# Mutating a minibinder against a DUF3006 domain

One leucine near the end of the target's C-terminal helix stood out, because side chains from both ends of the starting binder converged on it. The target was a DUF3006 domain-containing protein from Candidatus Uhrbacteria, and the binder was an 85-residue helical miniprotein.

Target sequence: MNALPHALHATIESIKEDVIVLKLADGQTLRWPRAQVSPTVQDGDVMHLFVFPEGETDGERQRIAKEVLNEILKGDEIL

Starting binder: SSEAERNALAMTFALQFFGVGPAVTDEVMKALGKGDFDRAAEILLNNHSREEAIKIIEDILPVVKQLERGEVLEMVFTKILKRLQ

The two are predicted to dock like this:
Amino acid sequence: MNALPHALHATIESIKEDVIVLKLADGQTLRWPRAQVSPTVQDGDVMHLFVFPEGETDGERQRIAKEVLNEILKGDEIL
Amino acid sequence: SSEAERNALAMTFALQFFGVGPAVTDEVMKALGKGDFDRAAEILLNNHSREEAIKIIEDILPVVKQLERGEVLEMVFTKILKRLQ
Repeated sequence: MNALPHALHATIESIKEDVIVLKLADGQTLRWPRAQVSPTVQDGDVMHLFVFPEGETDGERQRIAKEVLNEILKGDEIL
Repeated sequence: SSEAERNALAMTFALQFFGVGPAVTDEVMKALGKGDFDRAAEILLNNHSREEAIKIIEDILPVVKQLERGEVLEMVFTKILKRLQ
């Protein structure tokens, strides 16, 4: 169980036909499906990545959503 | 970050988490930035059946009602729901 869901910040390094390439603060890169990102993004845009366990039930999914939403609404550190 | 920026990010997350695709979410958020709840509902109906659009918002609202700072989100999603019904 995650104690707190946090946004990771990633910067768009390049946009290709099927993927975008994201750069994280620690130097890692991620290839992310282009279709699962807003069509309006541009190189250099900062993305928020939220990582959480997959919820198996509606109750688990609602609890995860609540935790992430409370973090977003409270957190100066996220934005 | 401002309260407005946090609310916008929260609404974006809620929509996408509960099944609205990123492109549609962007268009809904543009409408909400103008206070245009009729247009926000229209965008959802252009991209989902009425029943699915209602279910998405009805799944969001119970979560939002439990949030510590969810008042704006509750107001927005309630207004959207009224226009879908």

All structures and binding effects here were computed, not measured. Each mutant was built from and compared with the best design so far, called the parent sequence.

## Mutant 1: P22→A

P22, in the binder's second helix, lay against target Q36 and V37. The mutation was flagged as a possible no-op for predicted affinity, and the parent sequence stayed. Alanine kept the V37 contact and let go of Q36, suggesting that the proline ring's extra contact was worth little.

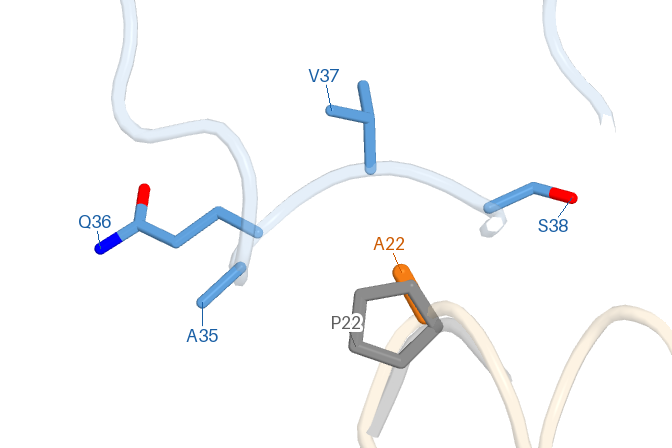
P22→A beside target A35, Q36, V37 and S38, with the old side chain gray, the new one orange and target residues blue. The close-ups each come from a single predicted structure, whose polar contacts are dashed; the text follows the consensus of the predictions, so the two can differ.

## Mutant 2: A10→K

A10, in the binder's first helix, rested on that distinctive leucine, target L73. Predicted affinity fell far below that of the parent sequence, and the mutation was dropped. No reliable complex emerged. A long, charged lysine probably could not fit where a methyl group had met a hydrophobic surface.

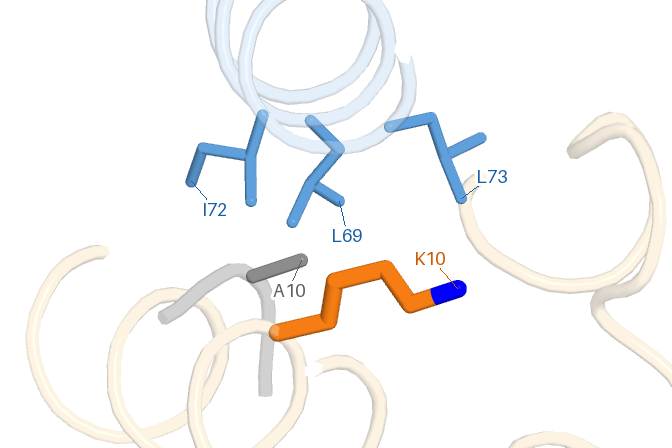
A10→K near target L69, I72 and L73.

## Mutant 3: A10→F + R69→E

Binder A10 and the loop residue R69 both touched target L73. The pair was predicted to strongly disfavor complex formation and was discarded. The binding mode became uncertain. Phenylalanine's failure would fit a size limit at position 10, but the charge reversal at 69 could also have been responsible.

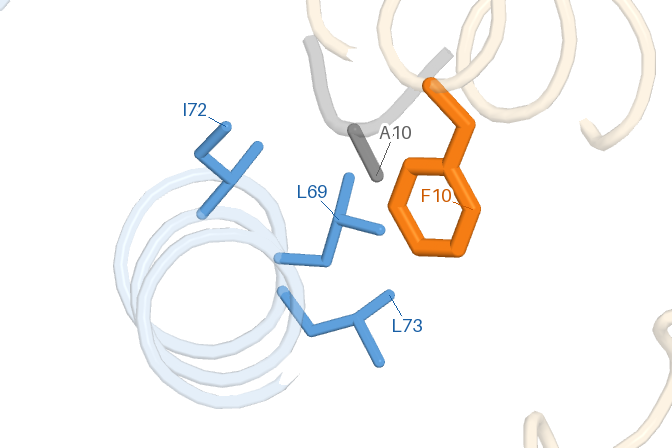
A10→F near target L69, I72 and L73.

## Mutant 4: D26→H + L73→I

Binder D26, in helix 2, hydrogen-bonded to target S38 and T40, while the binder's own L73, in helix 5, met target L73. The flag here was little or no change in predicted affinity, so neither mutation was kept.

H26 traded the hydrogen bonds for packing on target P39, and I73 preserved the leucine contact. Elsewhere, binder R69 gained a backbone bond to target K74 and binder F17 reached target F50, while other contacts near the binder's N-terminus disappeared. Gains and losses may have cancelled.

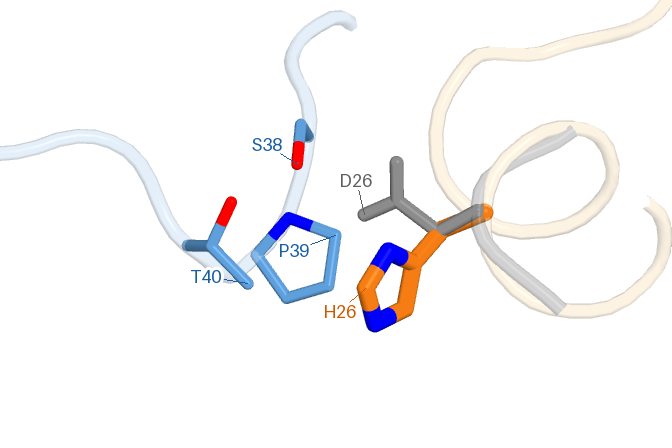
D26→H beside target S38, P39 and T40.

## Mutant 5: L9→F + F17→K

Both positions were in binder helix 1. L9 touched target H48, I72 and L79. F17 lay against target F52, R61, I64 and A65, with a backbone hydrogen bond to R61. Modelled affinity improved, and this mutant became the parent sequence.

F9 retained the leucine's partners and added target L4, F50 and I78, as though the ring filled a roomy hydrophobic patch better. K17 still lay along target F52 and R61 and formed a salt bridge with target E56. Lysine seemed suited to this edge, offering carbons for packing and a charged tip for the acid. Binder F18 also reached target R61 and Q62. Neither mutation was tested alone, so the credit belonged to the pair.

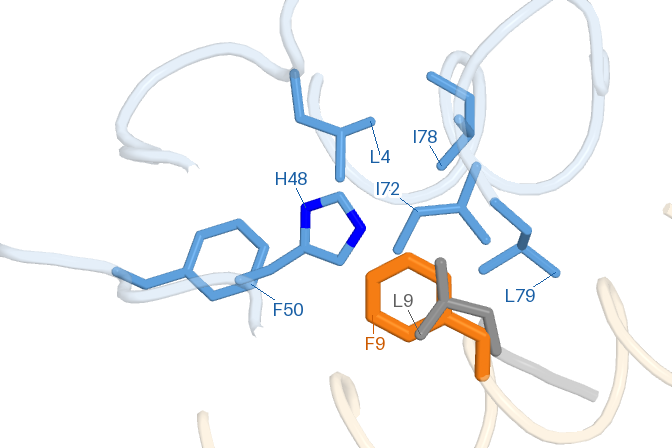
L9→F among target L4, H48, F50, I72, I78 and L79.

## Mutant 6: A10→Y + A14→V

These alanines sat a turn apart in binder helix 1 and contacted target L73 and L69, respectively. Enlarging both was predicted to heavily disfavor binding, and the parent sequence was retained. The model found no dependable pose. Every larger residue tried at position 10 had fared badly, suggesting tight spacing between the helices, although valine's share could not be separated.

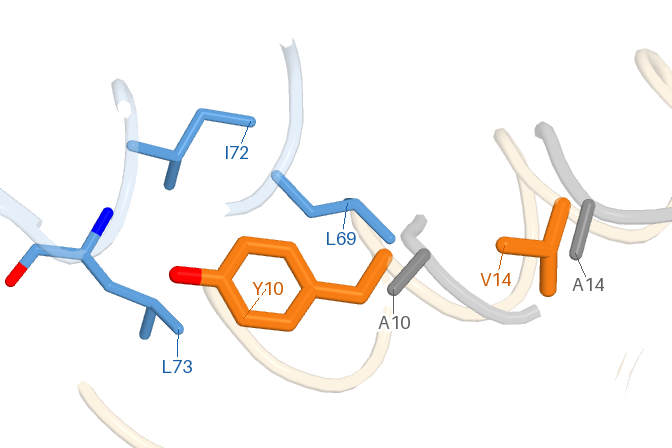
A10→Y + A14→V facing target L69, I72 and L73.

## Mutant 7: E27→Q

E27, in binder helix 2, had no stable contact with the target. The prediction flagged essentially unchanged affinity, and the mutation was not carried forward. Glutamine made no lasting contact either, so removing the charge presumably mattered little in this pose.

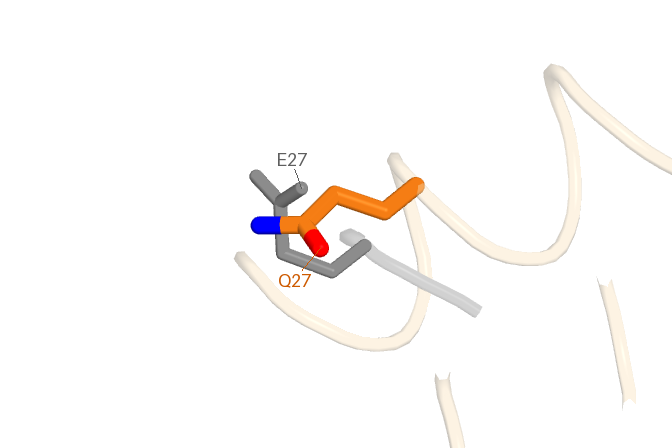
E27→Q, with no target residue close enough to be drawn.

## Mutant 8: E5→K + E68→L

E5, in binder helix 1, only grazed target L79, while the loop residue E68 hydrogen-bonded through its backbone to target N70. Computed affinity showed a steep decline from the parent sequence, and both mutations were rejected. No convincing complex was found. The old contacts did not explain this well, since leucine could in principle make the same backbone bond.

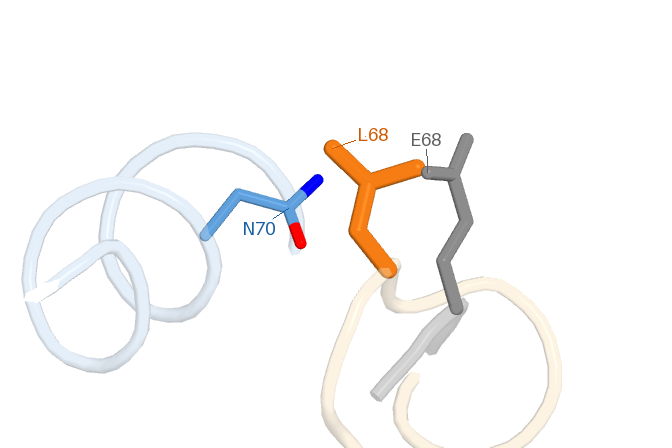
E68→L beside target N70.

## Mutant 9: P22→I

In this parent sequence, binder P22 touched only target Q36. Isoleucine was predicted to work strongly against complex formation and was dropped. The binder could no longer be placed with confidence. Since alanine had been tolerated earlier, losing proline was probably not the whole problem. A bulky, beta-branched residue may have sat poorly at this spot in the helix.

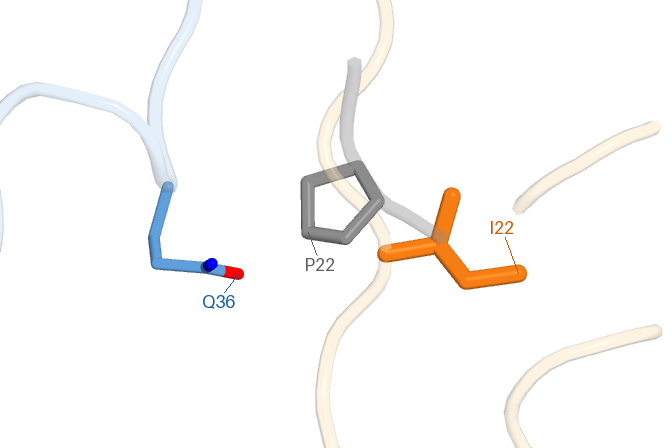
P22→I near target Q36, with the mutant superimposed on the parent's pose.

## Mutant 10: F9→H + Q66→F

Binder F9 occupied the patch formed by target L4, H48, F50, I72, I78 and L79. Binder Q66, in helix 4, packed against and hydrogen-bonded to target K66. The pair was flagged for a large predicted affinity loss and discarded.

There was no trustworthy pose to inspect. Histidine put a polar ring in a greasy site, and phenylalanine removed a hydrogen-bonding side chain, so either could have been costly.

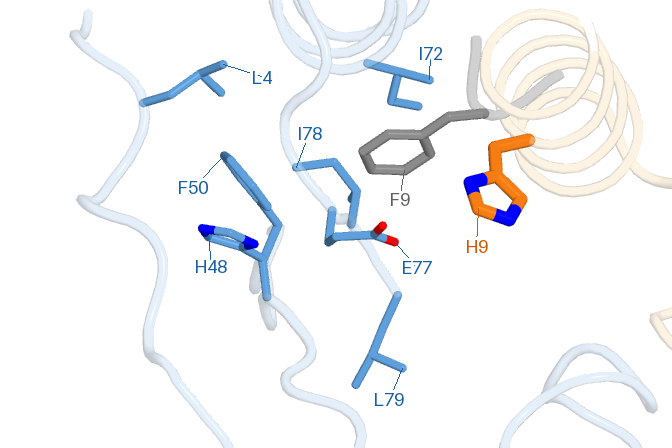
F9→H among target L4, H48, F50, I72, E77, I78 and L79.

## Mutant 11: K17→E + L67→W

Binder K17 paired with target E56 and lay along F52 and R61. The binder's loop residue L67 rested on target K66 and L69. Expected affinity dropped sharply, leaving the parent sequence in place. The modelled docking became unreliable. Glutamate may have been repelled by target E56, and tryptophan may have crowded the target helix.

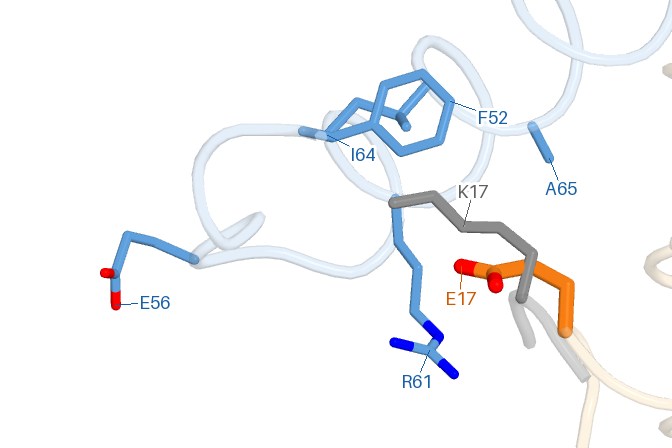
K17→E near target F52, E56, R61, I64 and A65.

## Mutant 12: K17→A + P22→E

Here the binder gave up K17, the partner of target E56, F52 and R61, along with P22, which touched target Q36. The model indicated that this disfavored complex formation, and neither mutation was kept.

A17 made only a backbone hydrogen bond to target R61, and binder F9 lost target F50. E22 packed on target V37 and S38 and bonded to their backbone, so a longer side chain could fit there. The missing salt bridge and packing plausibly outweighed those additions, though neither mutation was isolated.

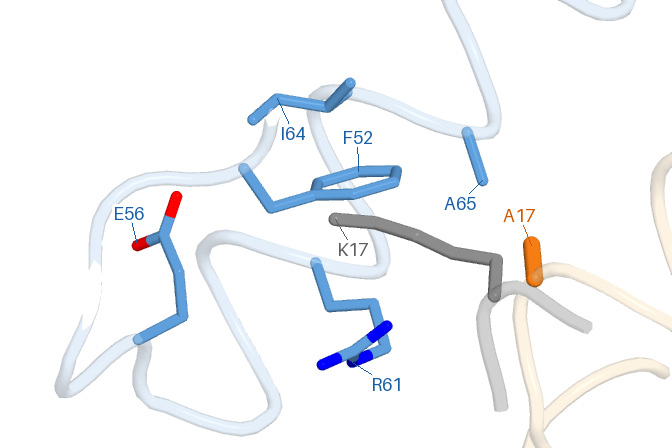
K17→A near target F52, E56, R61, I64 and A65.

## Mutant 13: R6→K + L67→K

R6, in binder helix 1, touched target G75, and binder L67 covered target K66 and L69. The flag was a severe loss of predicted affinity, and the mutant was set aside. No well-defined complex remained. Lysine at 67 would have put a positive charge beside target K66 and weakened the hydrophobic contact, but the arginine's removal might also have mattered.

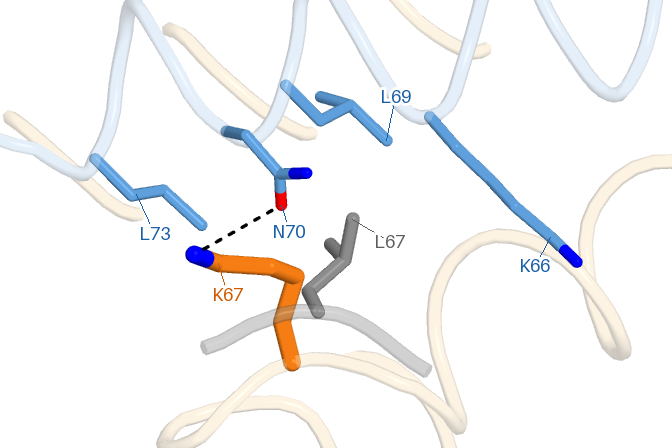
L67→K near target K66, L69, N70 and L73.

## Mutant 14: P22→K + E68→M

Binder P22 contacted target Q36, and binder E68 made its backbone bond to target N70. Modelled affinity ended far below that of the parent sequence, which was kept. The pose was again uncertain. Both mutants that replaced E68 had fared badly, perhaps because an acid suited the neighborhood of the target's lysines, but each carried a second mutation.

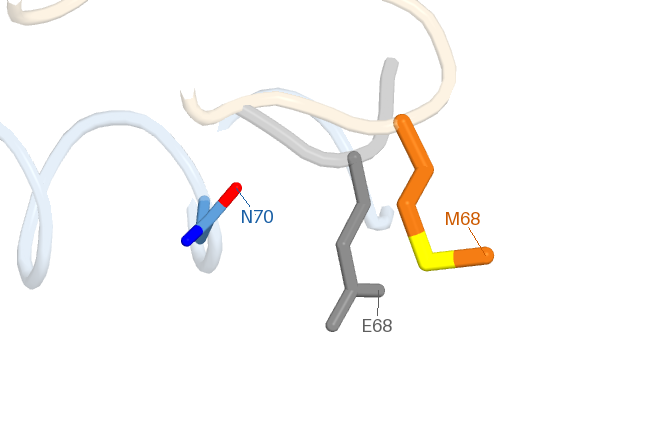
E68→M beside target N70, with the mutant superimposed on the parent's pose.

## Mutant 15: F13→W + V63→N

F13, in binder helix 1, nestled among target F50, F52, A65, V68, L69 and I72. Binder V63, in helix 4, met target Q62, A65 and K66. The pair was predicted to greatly disfavor the complex and was dropped. No credible binding mode appeared. Tryptophan may have overfilled a snug pocket, or asparagine may have spoiled the nonpolar packing nearby.

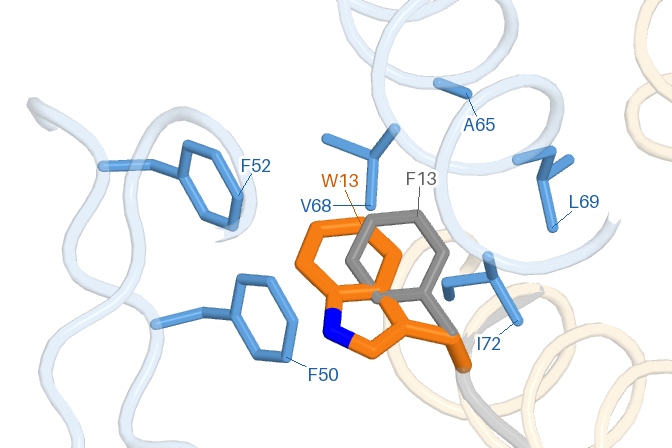
F13→W among target F50, F52, A65, V68, L69 and I72, with the mutant superimposed on the parent's pose.

## Mutant 16: A23→L + D26→H

In binder helix 2, A23 had no persistent target contact and D26 leaned on target S38. The pair was flagged for a predicted affinity gain and became the new parent sequence.

L23 reached target I20, W32 and M47, while H26 hydrogen-bonded to target D45 and packed on D45 and M47. Helix 2 had apparently shifted onto the target's strands, where leucine found hydrophobic partners and histidine suited an acid that aspartate would tend to repel. D26→H had brought no gain in mutant 4, which hinted that it needed L23, although the backgrounds differed.

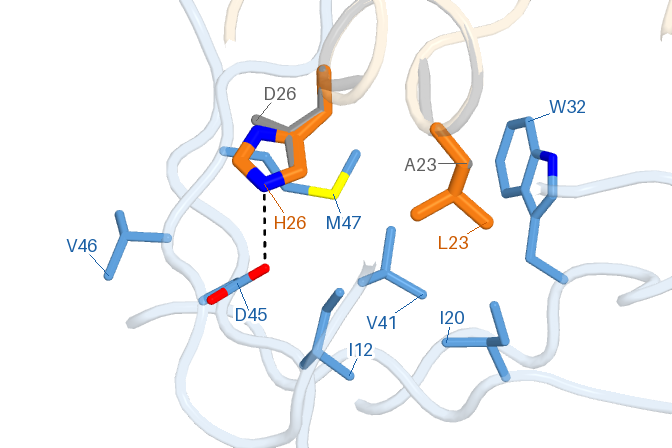
A23→L + D26→H with target I12, I20, W32, V41, D45, V46 and M47, showing the old binder superimposed on the new pose.

## Mutant 17: E27→Q

Binder E27 now hydrogen-bonded to the side chain and backbone of target S38 and touched S38 and V41. Predicted affinity rose above that of the parent sequence, and the mutation was carried forward.

Q27 kept only the packing on target V41, and binder R6 lost its hold on target L73, so the contacts did not explain the gain. A neutral amide may have been cheaper to bury than a carboxylate. That would fit the lack of effect in mutant 7, where this position stood clear of the target.

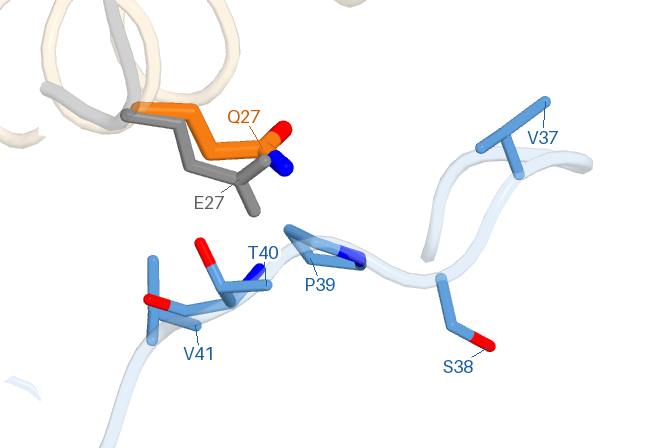
E27→Q beside target V37, S38, P39, T40 and V41.

## Mutant 18: A14→L + V63→T

Binder A14 touched target L69, and binder V63 lay against target Q62, A65 and K66. The pair was predicted to disfavor complex formation and was not kept.

L14 still met target L69 but found no new partner. T63 lost target Q62, and binder Q66 lost its hydrogen bond to target K66. Extra bulk at 14 or added polarity at 63 may have loosened the fit along the target helix.

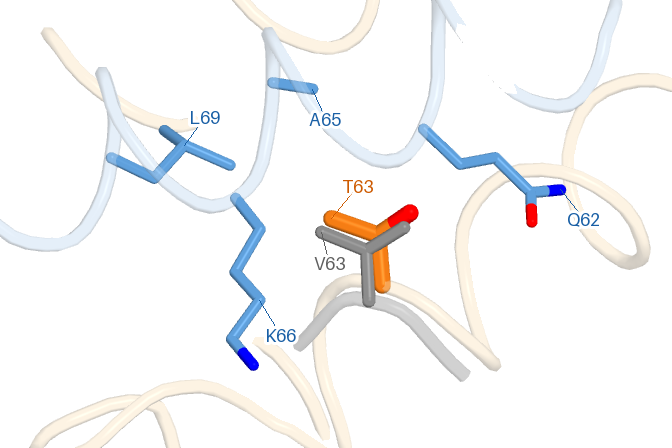
V63→T beside target Q62, A65, K66 and L69.

## What this target wants from a binder

The best design overall was mutant 17, carrying L9→F + F17→K + A23→L + D26→H + E27→Q. It was predicted to bind far better than the starting design, with a confidently modelled interface.

Final binder: SSEAERNAFAMTFALQKFGVGPLVTHQVMKALGKGDFDRAAEILLNNHSREEAIKIIEDILPVVKQLERGEVLEMVFTKILKRLQ

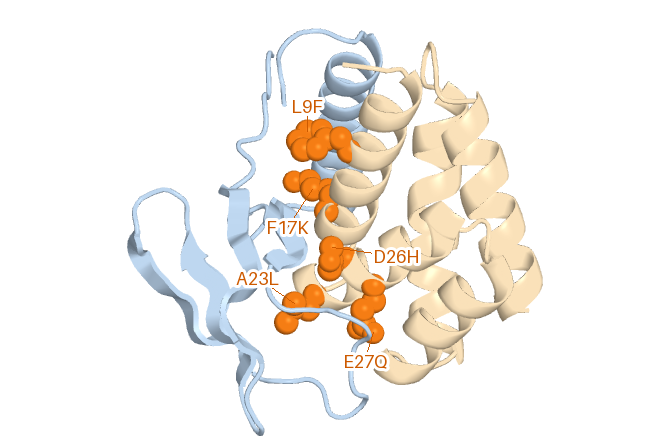
The whole final complex, with the target pale blue, the binder pale orange and side chains that differ from the start as orange spheres.

The predictions favored a hydrophobic core on binder helix 1, with phenylalanines at 9 and 13 against the surface around target F50 and I72. Alanines at 10 and 14 suited the close approach to target L73 and L69. At the edge, the favored residue was lysine at 17, within reach of target E56, while binder Q16 bonded to the backbone of target H48 and F50.

On binder helix 2, the predictions favored leucine at 23 against target I20, W32 and M47, histidine at 26 beside target D45, and neutral glutamine at 27 by target V41. In that pose, binder P22 rested on target W32 and L49, and binder K30 formed a salt bridge with target D45. Along the target helix, the best design retained nonpolar V63 and L67 and polar Q66, E68 and R69.

The clearest things to avoid were lysine at 10 and isoleucine at 22, each predicted to be very damaging alone. Aromatics at 10, histidine at 9, tryptophan at 13, loss of the lysine at 17, polar residues at 63 and replacements at 67 or 68 were also disfavored, but only in double mutants, so those warnings were less certain.